Mutations in a nanobody directed at a bacterial CULT domain-containing protein

Target, a bacterial CULT domain-containing protein: MIRCRACGAPITRRAWAIRVRDAHEHTVFNPAGLVFRIGCFVEAPGVRPFGPRSTAFSWFPGHAWMVSACAGCGCHLGWLFLAEPSAPGAPARPPVFHGLVLDRLVEGAGDSPSTPSA

Starting nanobody (both chains numbered sequentially): QVQLVESGGGLVQAGGSLRLSCAVSGRISDSWPMGWFRQAPGKEREFVAGIIYSAGLIYVADSAKGRFTISRDNAKNSVYLQMDSLKPEDTALYYCAASPSVREFFSGFRGPRAYWGQGTQVTVSS

Predicted starting complex, target first:
């Protein structure tokens, strides 16, 4: 289980990590020059999106973004990326994925299964 | 413990400029939403401008667009409101707000995790 560093709330799982644009991890920067190491995930039930959808300065062409925050404590954890409508016949893109700031996450052992899987 | 202290208010003629500062004492990060609000006598407090620096988000109220600019200096733990082309209707007590929660930003800093300053008076004479 991957958890919010600030409050420990469950965010996502390693098994839900995906590659987007040929990598799971991306080093990106925002318009103010802050640098982020983000990881891409297909699912992140522990975050909630906020604010308007935007395409401005999107790190993933063809995707708009919304800011995402911890559903538990509300701290900023990353962005929800949403595929824009594409022309007929355009290459497939992931329709939705999460870009999460890895420095704001911890992988905790506290949710280890109580019984081993076969 | 987080405390906010506004400064830079004063009396200015219409068309003039002021720069408000909000100094933050205590532990905050670049991910904390911060904003400026104002309240004229007999009116409700209204949003002026806000910033979520780590998300690259800046919002400015329609009444202030093109005239007011919000910025943040993380090294000084400070947020600024540059106010240009001031009008008499900008006369108000200006408040700084902050929260560790993005949810609080979009709720107008109305919840228990919101921090508010005491305000700084801006008076614009005609």
């Amino acid at each position: 289980m991957i958890r919010c560093r600030a409050c420990g709330a469950p965010i996502t799982r390693r098994a839900w990590a995906i590659r987007v644009r040929d990598a799971h991890e991306h080093t990106v920067f925002n318009p103010a020059g802050l640098v982020f190491r983000i990881g891409c995930f297909v699912e992140a039930p522990g975050v909630r999106p906020f604010g308007p959808r935007s395409t401005a300065f999107s790190w993933f062409p063809g995707h708009a973004w919304m800011v995402s925050a911890c559903a538990g404590c509300g701290c900023h954890l990353g962005w929800l990326f949403l595929a824009e409508p594409s022309a007929p016949g355009a290459p497939a893109r992931p329709p939705v994925f999460h870009g999460l700031v890895l420095d704001r996450l911890v992988e905790g052992a506290g949710d280890s299964p109580s019984t081993p899987s076969a | 413990q987080v405390q906010l202290v506004e400064s830079g208010g004063g009396l200015v003629q219409a068309g003039g400029s002021l720069r408000l500062s909000c100094a933050v004492s205590g532990r905050i990060s670049d991910s904390w939403p911060m904003g400026w609000f104002r309240q004229a006598p007999g009116k409700e407090r209204e949003f002026v401008a806000g910033i979520i620096y780590s998300a690259g988000l800046i919002y400015v109220a329609d009444s202030a667009k093109g005239r007011f600019t919000i910025s943040r200096d993380n090294a000084k733990n400070s947020v600024y409101l540059q106010m240009d082309s001031l009008k008499p209707e900008d006369t108000a007590l200006y408040y700084c707000a902050a929260s560790p929660s993005v949810r609080e930003f979009f709720s107008g800093f109305r919840g228990p995790r919101a921090y508010w300053g005491q305000g700084t008076q801006v008076t614009v004479s005609s």

All structures and outcomes came from comparing computed predictions, and none was measured.

Trial 1. With S54L, L57V, Y59W and F106M, the predicted association deteriorated sharply. In the parent sequence, binder Ser54 had hydrogen-bonded to target Asn30 and His76, while binder Leu57, Tyr59 and Phe106 covered a largely nonpolar target surface of Phe50, Gly51, Pro52, Trp65 and Val67. The variant could not be placed reliably on the target, and no single mutation could be blamed.

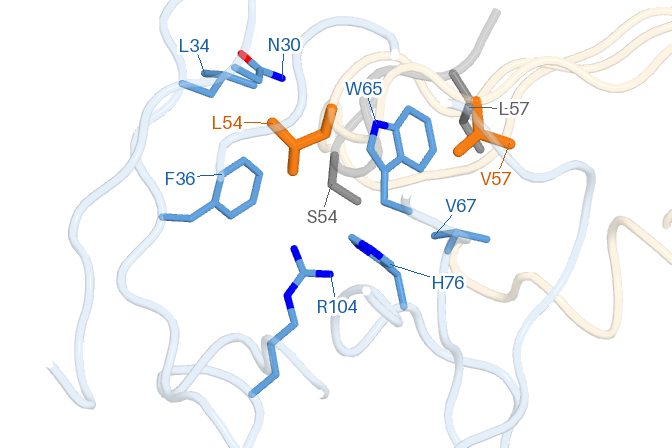
S54L and L57V near target Asn30, Phe36, Trp65, Val67 and His76, with old side chains gray, new ones orange and target residues blue. Only one of the repeated predictions is pictured each time, with dashes for its possible hydrogen bonds; the discussion ignores those that don't recur across predictions.

Trial 2. For L57W with F106V, the prediction was much weaker binding. Binder Leu57 had rested on target Trp65 and Val67, and binder Phe106 on target Phe50 and Gly51. No dependable complex emerged. The bulky indole may have crowded the first site, or the short valine may have left the second uncovered.

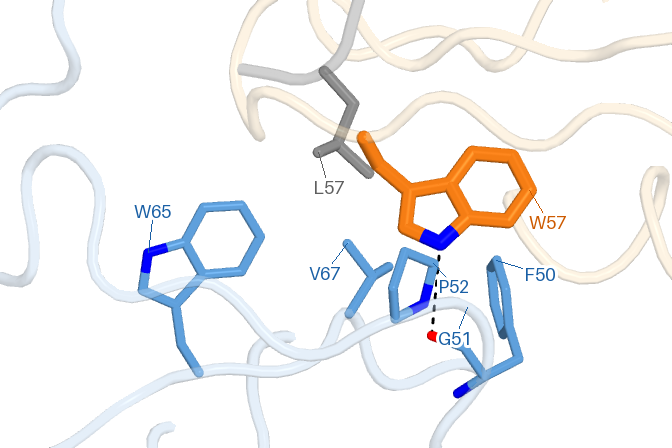
L57W beside target Pro52, Trp65 and Val67.

Trial 3. As a result of S54Q and R103L, much predicted affinity was lost. Binder Ser54 had sat against target Phe36 while bonding to His76, and binder Arg103 had lain on target Phe50. Glutamine may have been too long for the serine's site, but the new geometry was uncertain and the two effects could not be separated.

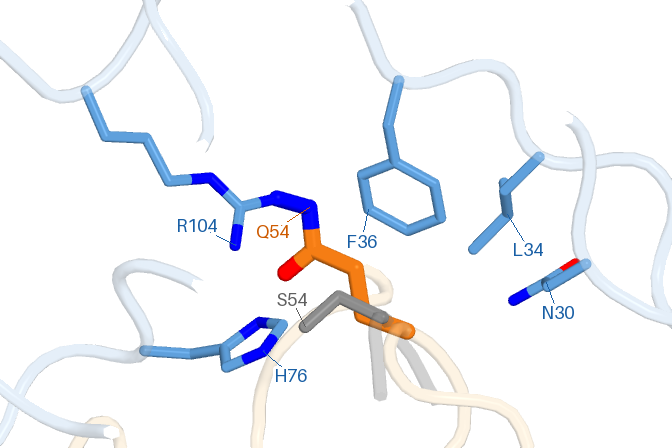
S54Q among target Asn30, Phe36 and His76.

Trial 4. Judged against the parent sequence, L57F conferred improved binding in the model and was carried forward. This CDR2 residue kept the leucine's contacts with target Trp65 and Val67 and also reached Pro52, which binder Tyr59 ceased to touch. A phenyl ring plausibly suited the flat faces of proline and tryptophan. Elsewhere, binder Ser54 gained a hydrogen bond to target Arg104, binder Ala55 a backbone hydrogen bond to target Trp79, and binder Val102 a contact with target Val67.

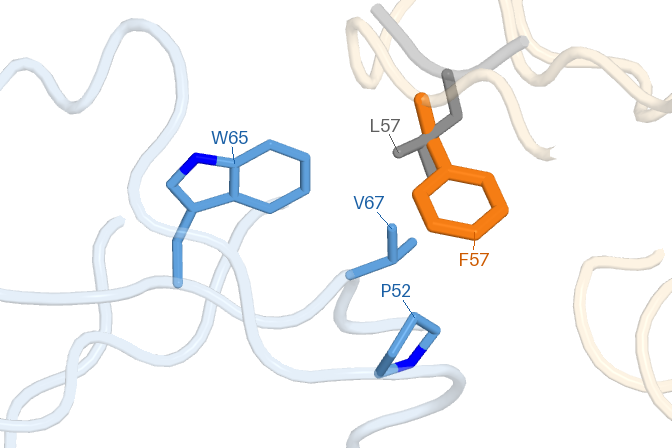
L57F beside target Pro52, Trp65 and Val67.

Trial 5. The computed effect of I52L, S54V, A55G and F106W on binding was negative. Binder Val54 made nonpolar contacts and a backbone bond to target Trp79, but lacked the serine's hydrogen bonds to target Asn30, His76 and Arg104. Binder Gly55 gave up the alanine's packing and Trp79 bond, and Leu52 made no lasting contact. Although binder Trp106 reached target Pro52, binder Phe57 and Val102 both lost packing, suggesting a looser fit of both loops.

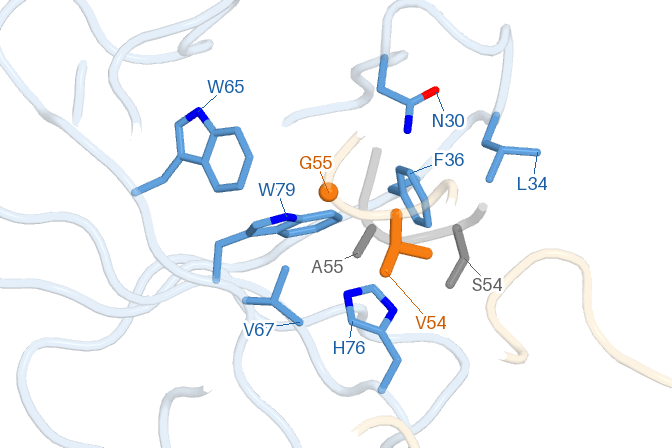
S54V and A55G near target Asn30, Phe36, Val67, His76 and Trp79.

Trial 6. With D30N, I52M, Y53L and P100A, the modelled association seemed to deteriorate. Removing the charge at binder position 30 ended a salt bridge with target Arg104, and binder Leu53 kept the tyrosine's contacts with target Asn30 and Ala32 but not Leu34. Binder Met52 and Ala100 had little or no contact. Binder Ser54 and Ala55 also lost their recently gained hydrogen bonds, so the cost may have been spread over several positions.

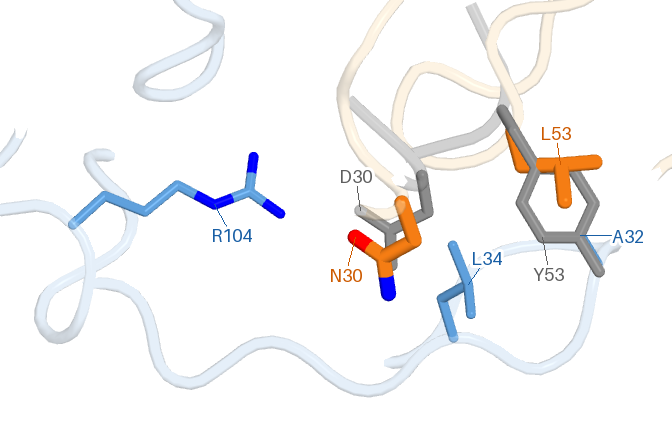
Y53L and D30N near target Ala32, Leu34 and Arg104.

Trial 7. For F106V alone, binding was predicted to be far weaker. The ring of this CDR3 phenylalanine had lain across target Phe50 and Gly51, and without it no reliable binding arrangement was found. Valine was probably too short to cover that surface, a defect that could by itself have accounted for trial 2.

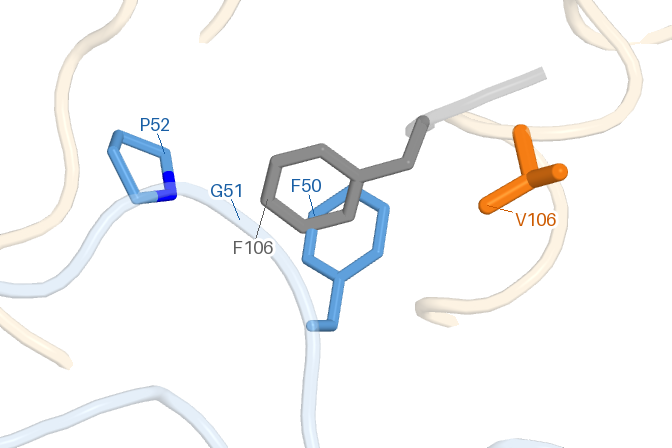
F106V beside target Phe50, Gly51 and Pro52.

Trial 8. As a result of S54A, predicted affinity was lost. Alanine preserved the backbone bond to target Asn30 and the contact with Phe36, but could not hydrogen-bond to target His76 or Arg104. The hydroxyl therefore appeared valuable, since the variant fell behind even though binder Arg103 no longer sat near the like charge of target Arg48.

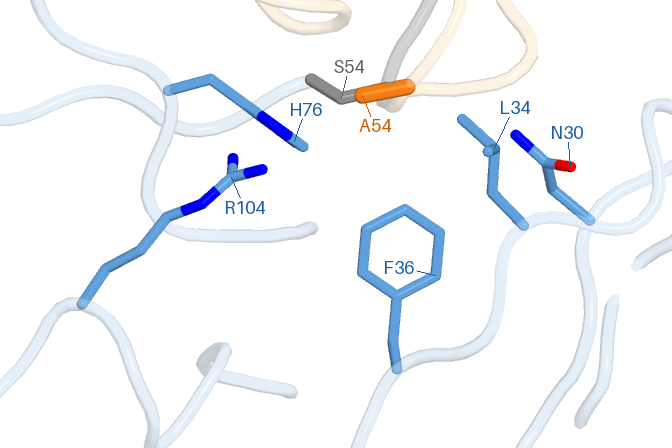
S54A among target Asn30, Phe36, His76 and Arg104.

Trial 9. Judged against the parent sequence, D30E and S54T improved predicted binding, and both were kept. Binder Thr54 retained the bonds to target Asn30 and His76 and added packing on Leu34 alongside Phe36, plausibly through its extra methyl group. Binder Glu30 still touched target Leu34. Both positions lost their links to target Arg104, which thus seemed dispensable, and binder Arg103 was again clear of target Arg48. Neither mutation was tested alone.

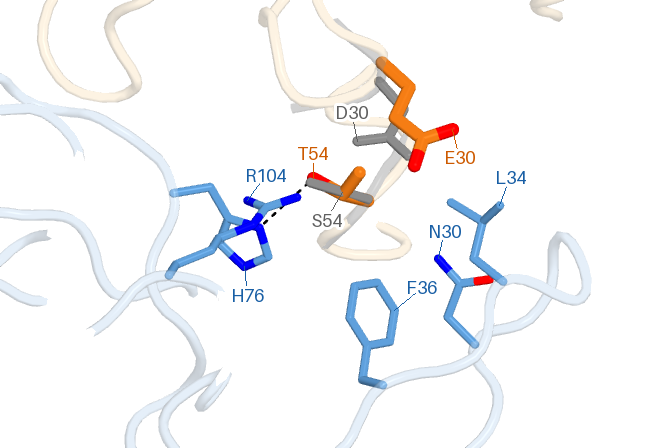
S54T and D30E near target Asn30, Leu34, Phe36, His76 and Arg104.

Trial 10. The predicted effect of P100H and V102L was strongly negative. Binder Val102 had nestled among target Phe50, Val67, Ala69 and His76, its backbone bonded to that of Gly74, whereas binder Pro100 only grazed the target. The variant had no trustworthy placement. Leucine may have fitted the site poorly, or losing the rigid proline may have reshaped CDR3.

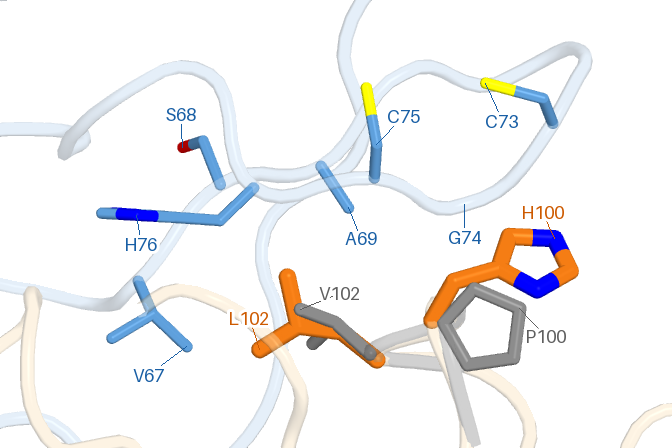
V102L and P100H near target Val67, Ala69, Gly74, Cys75 and His76.

Trial 11. With I28T, the modelled association seemed to hold. Neither isoleucine nor threonine at this CDR1 position kept in touch with the target, consistent with its indifference to polarity. The parent sequence was retained.

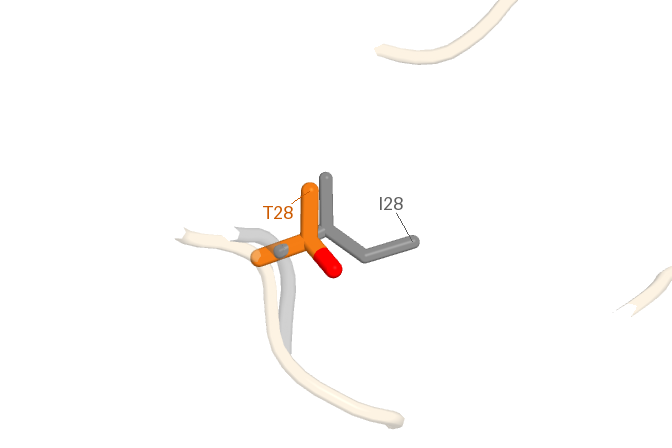
I28T, with no target residue near enough to be drawn.

Trial 12. For I28T with R113N, the prediction was essentially unchanged binding, and neither was adopted. Binder Thr28 again stayed off the target, while Asn113 lost the arginine's hydrogen bond to the backbone of target Cys73. That bond apparently contributed little.

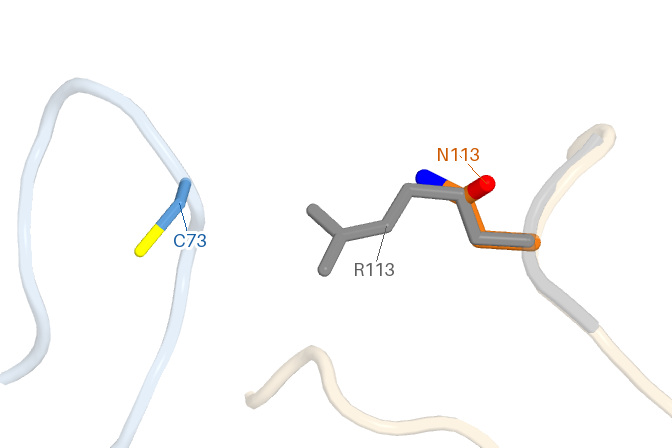
R113N near target Cys73.

Trial 13. As a result of S31D and V102I, computed affinity fell. Binder Asp31 formed a salt bridge with target Arg104, which the serine had only brushed, and binder Ile102 kept all the valine's contacts. The contacts thus did not explain the loss, although crowding by isoleucine or the cost of desolvating aspartate might have contributed.

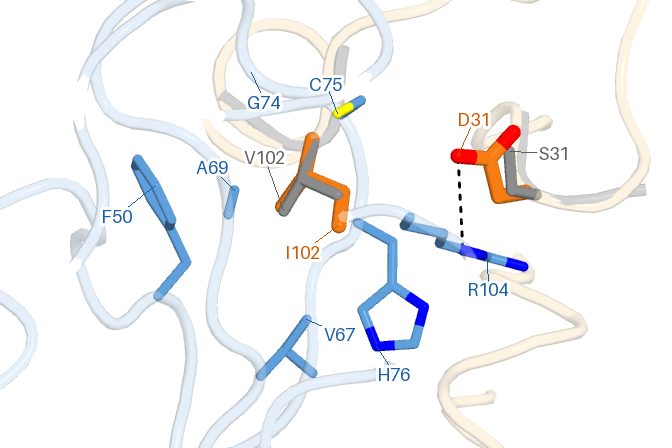
V102I and S31D near target Phe50, Val67, Ala69, His76 and Arg104.

Trial 14. Judged against the parent sequence, R113N alone conferred no appreciable change in predicted binding and was not kept. The shorter side chain again gave up the bond to target Cys73, supporting the inference from trial 12.

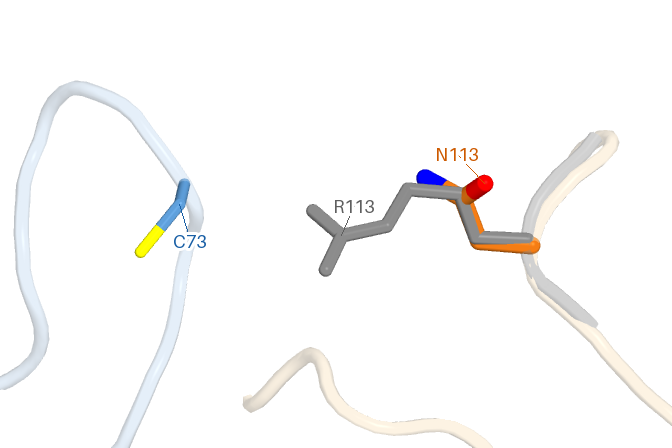
R113N beside target Cys73.

Trial 15. The modelled effect of E30F, Y53R, G56A and R113K was severely negative. Binder Glu30 had touched target Leu34, binder Tyr53 had covered target Ala32 and Leu34, and binder Arg113 had bonded to target Cys73. Arginine at binder position 53 may have been ill suited to its nonpolar neighbors, or a methyl group on binder Gly56, which skirted target Asn30, Pro31 and Trp65, may have strained CDR2. Without a credible complex, the cause stayed open.

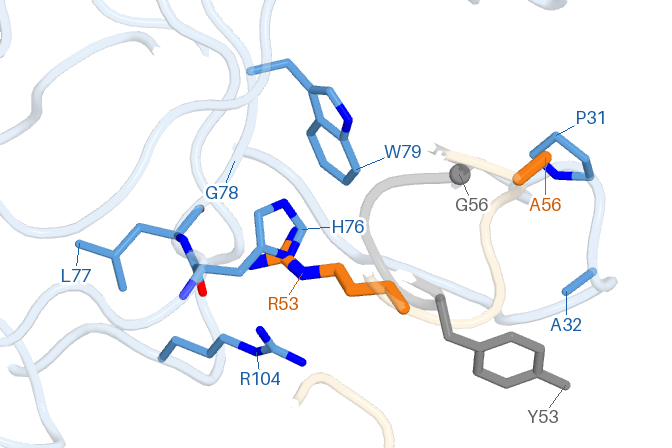
Y53R and G56A, laid onto the parent's pose, near target Pro31, Ala32, His76 and Trp79.

Trial 16. With E30L, S31Q, T54Q and S101W, the predicted association deteriorated greatly, leaving no well-defined complex. Binder Glu30 had contacted target Leu34, binder Ser31 had grazed target Arg104, and binder Ser101 had lain against target Gly74, where tryptophan might not have fitted. As in trial 3, glutamine replaced the small hydroxyl residue bonded to target His76, though again alongside other changes.

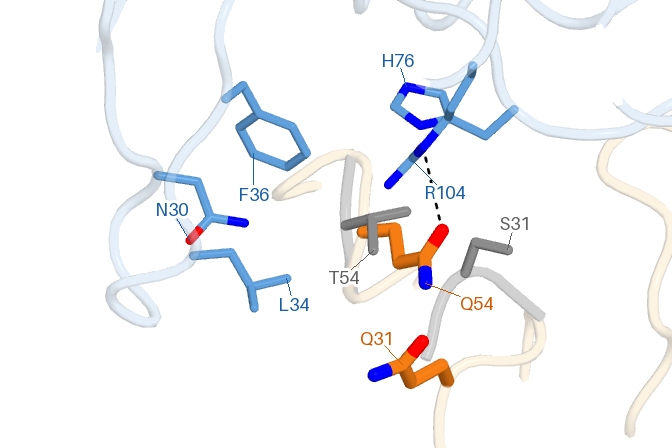
T54Q and S31Q near target Asn30, Phe36, His76 and Arg104.

Trial 17. For I28T, S31N, M34V and Y53L, binding was predicted to improve, and all four entered the parent sequence. Binder Leu53 reproduced the tyrosine's backbone bond to target Asn30 and its packing on Ala32 and Leu34, so an aromatic ring seemed unnecessary there. Binder Thr28, Asn31 and Val34 made no persistent target contact. The contacts offered no explanation for the gain, which may have arisen indirectly through loop shape.

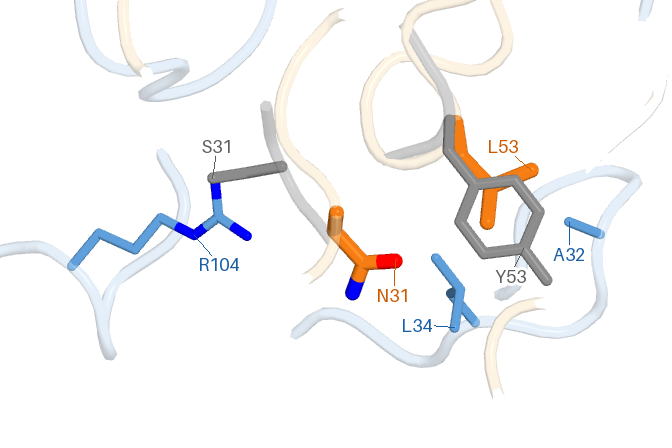
Y53L and S31N near target Ala32, Leu34 and Arg104.

Trial 18. As a result of P100R and F106S, predicted affinity dropped steeply, and the binder's placement became uncertain. Serine removed the ring that had covered target Phe50 and Gly51, echoing trial 7. Arginine replaced a proline at the edge of target Gly74 and Cys75, and may also have disturbed the loop.

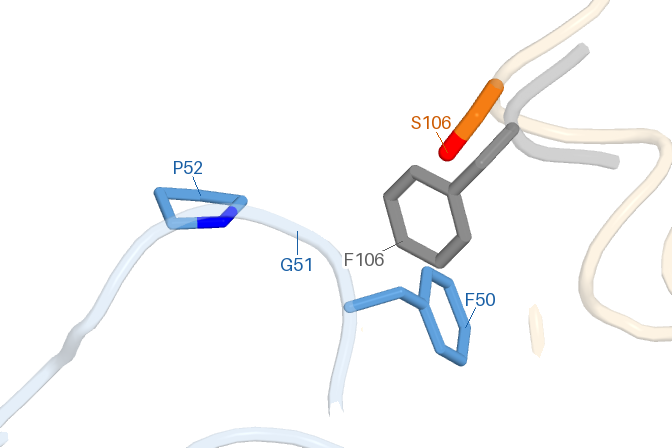
F106S beside target Phe50, Gly51 and Pro52.

The best design came from trial 17. It carried I28T, D30E, S31N, M34V, Y53L, S54T and L57F, and was predicted to bind far better than the starting nanobody, with a confidently modelled interface.

Final sequence: QVQLVESGGGLVQAGGSLRLSCAVSGRTSENWPVGWFRQAPGKEREFVAGIILTAGFIYVADSAKGRFTISRDNAKNSVYLQMDSLKPEDTALYYCAASPSVREFFSGFRGPRAYWGQGTQVTVSS

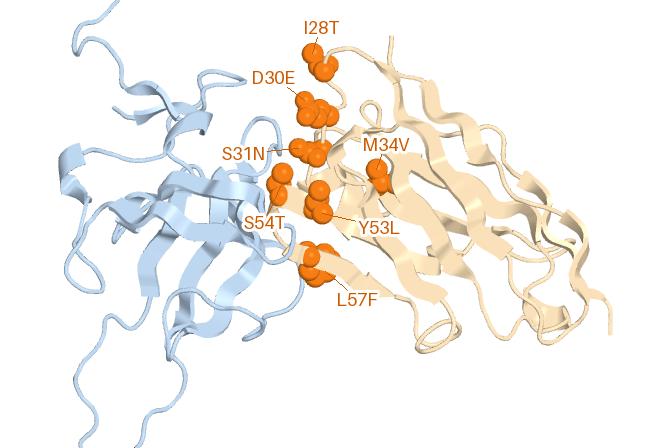
The final complex, with the target pale blue, the binder pale orange and side chains that differ from the start as orange spheres.

The predictions favored a largely nonpolar interface carried by CDR2 and CDR3 and secured by backbone hydrogen bonds to target Asn30, Gly74 and Trp79. In CDR2, they favored leucine or tyrosine at binder position 53 over target Ala32 and Leu34, a small hydroxyl residue at 54 (threonine in the best design) bonded to target His76, and phenylalanine at 57 against target Pro52 and Val67, with binder Ala55 retained. In CDR3, they favored keeping Val102 among target Phe50, Val67, Ala69 and His76, and a phenyl ring at binder position 106 over target Phe50 and Gly51.

The clearest changes to avoid were shrinking binder Phe106 and removing the hydroxyl at 54. Longer side chains at binder positions 54 and 102 and replacements of Pro100 were also disfavored, though only ever tested in combinations. Binder positions 28 and 113 tolerated the single changes tried, and salt bridges to target Arg104 brought no evident predicted advantage.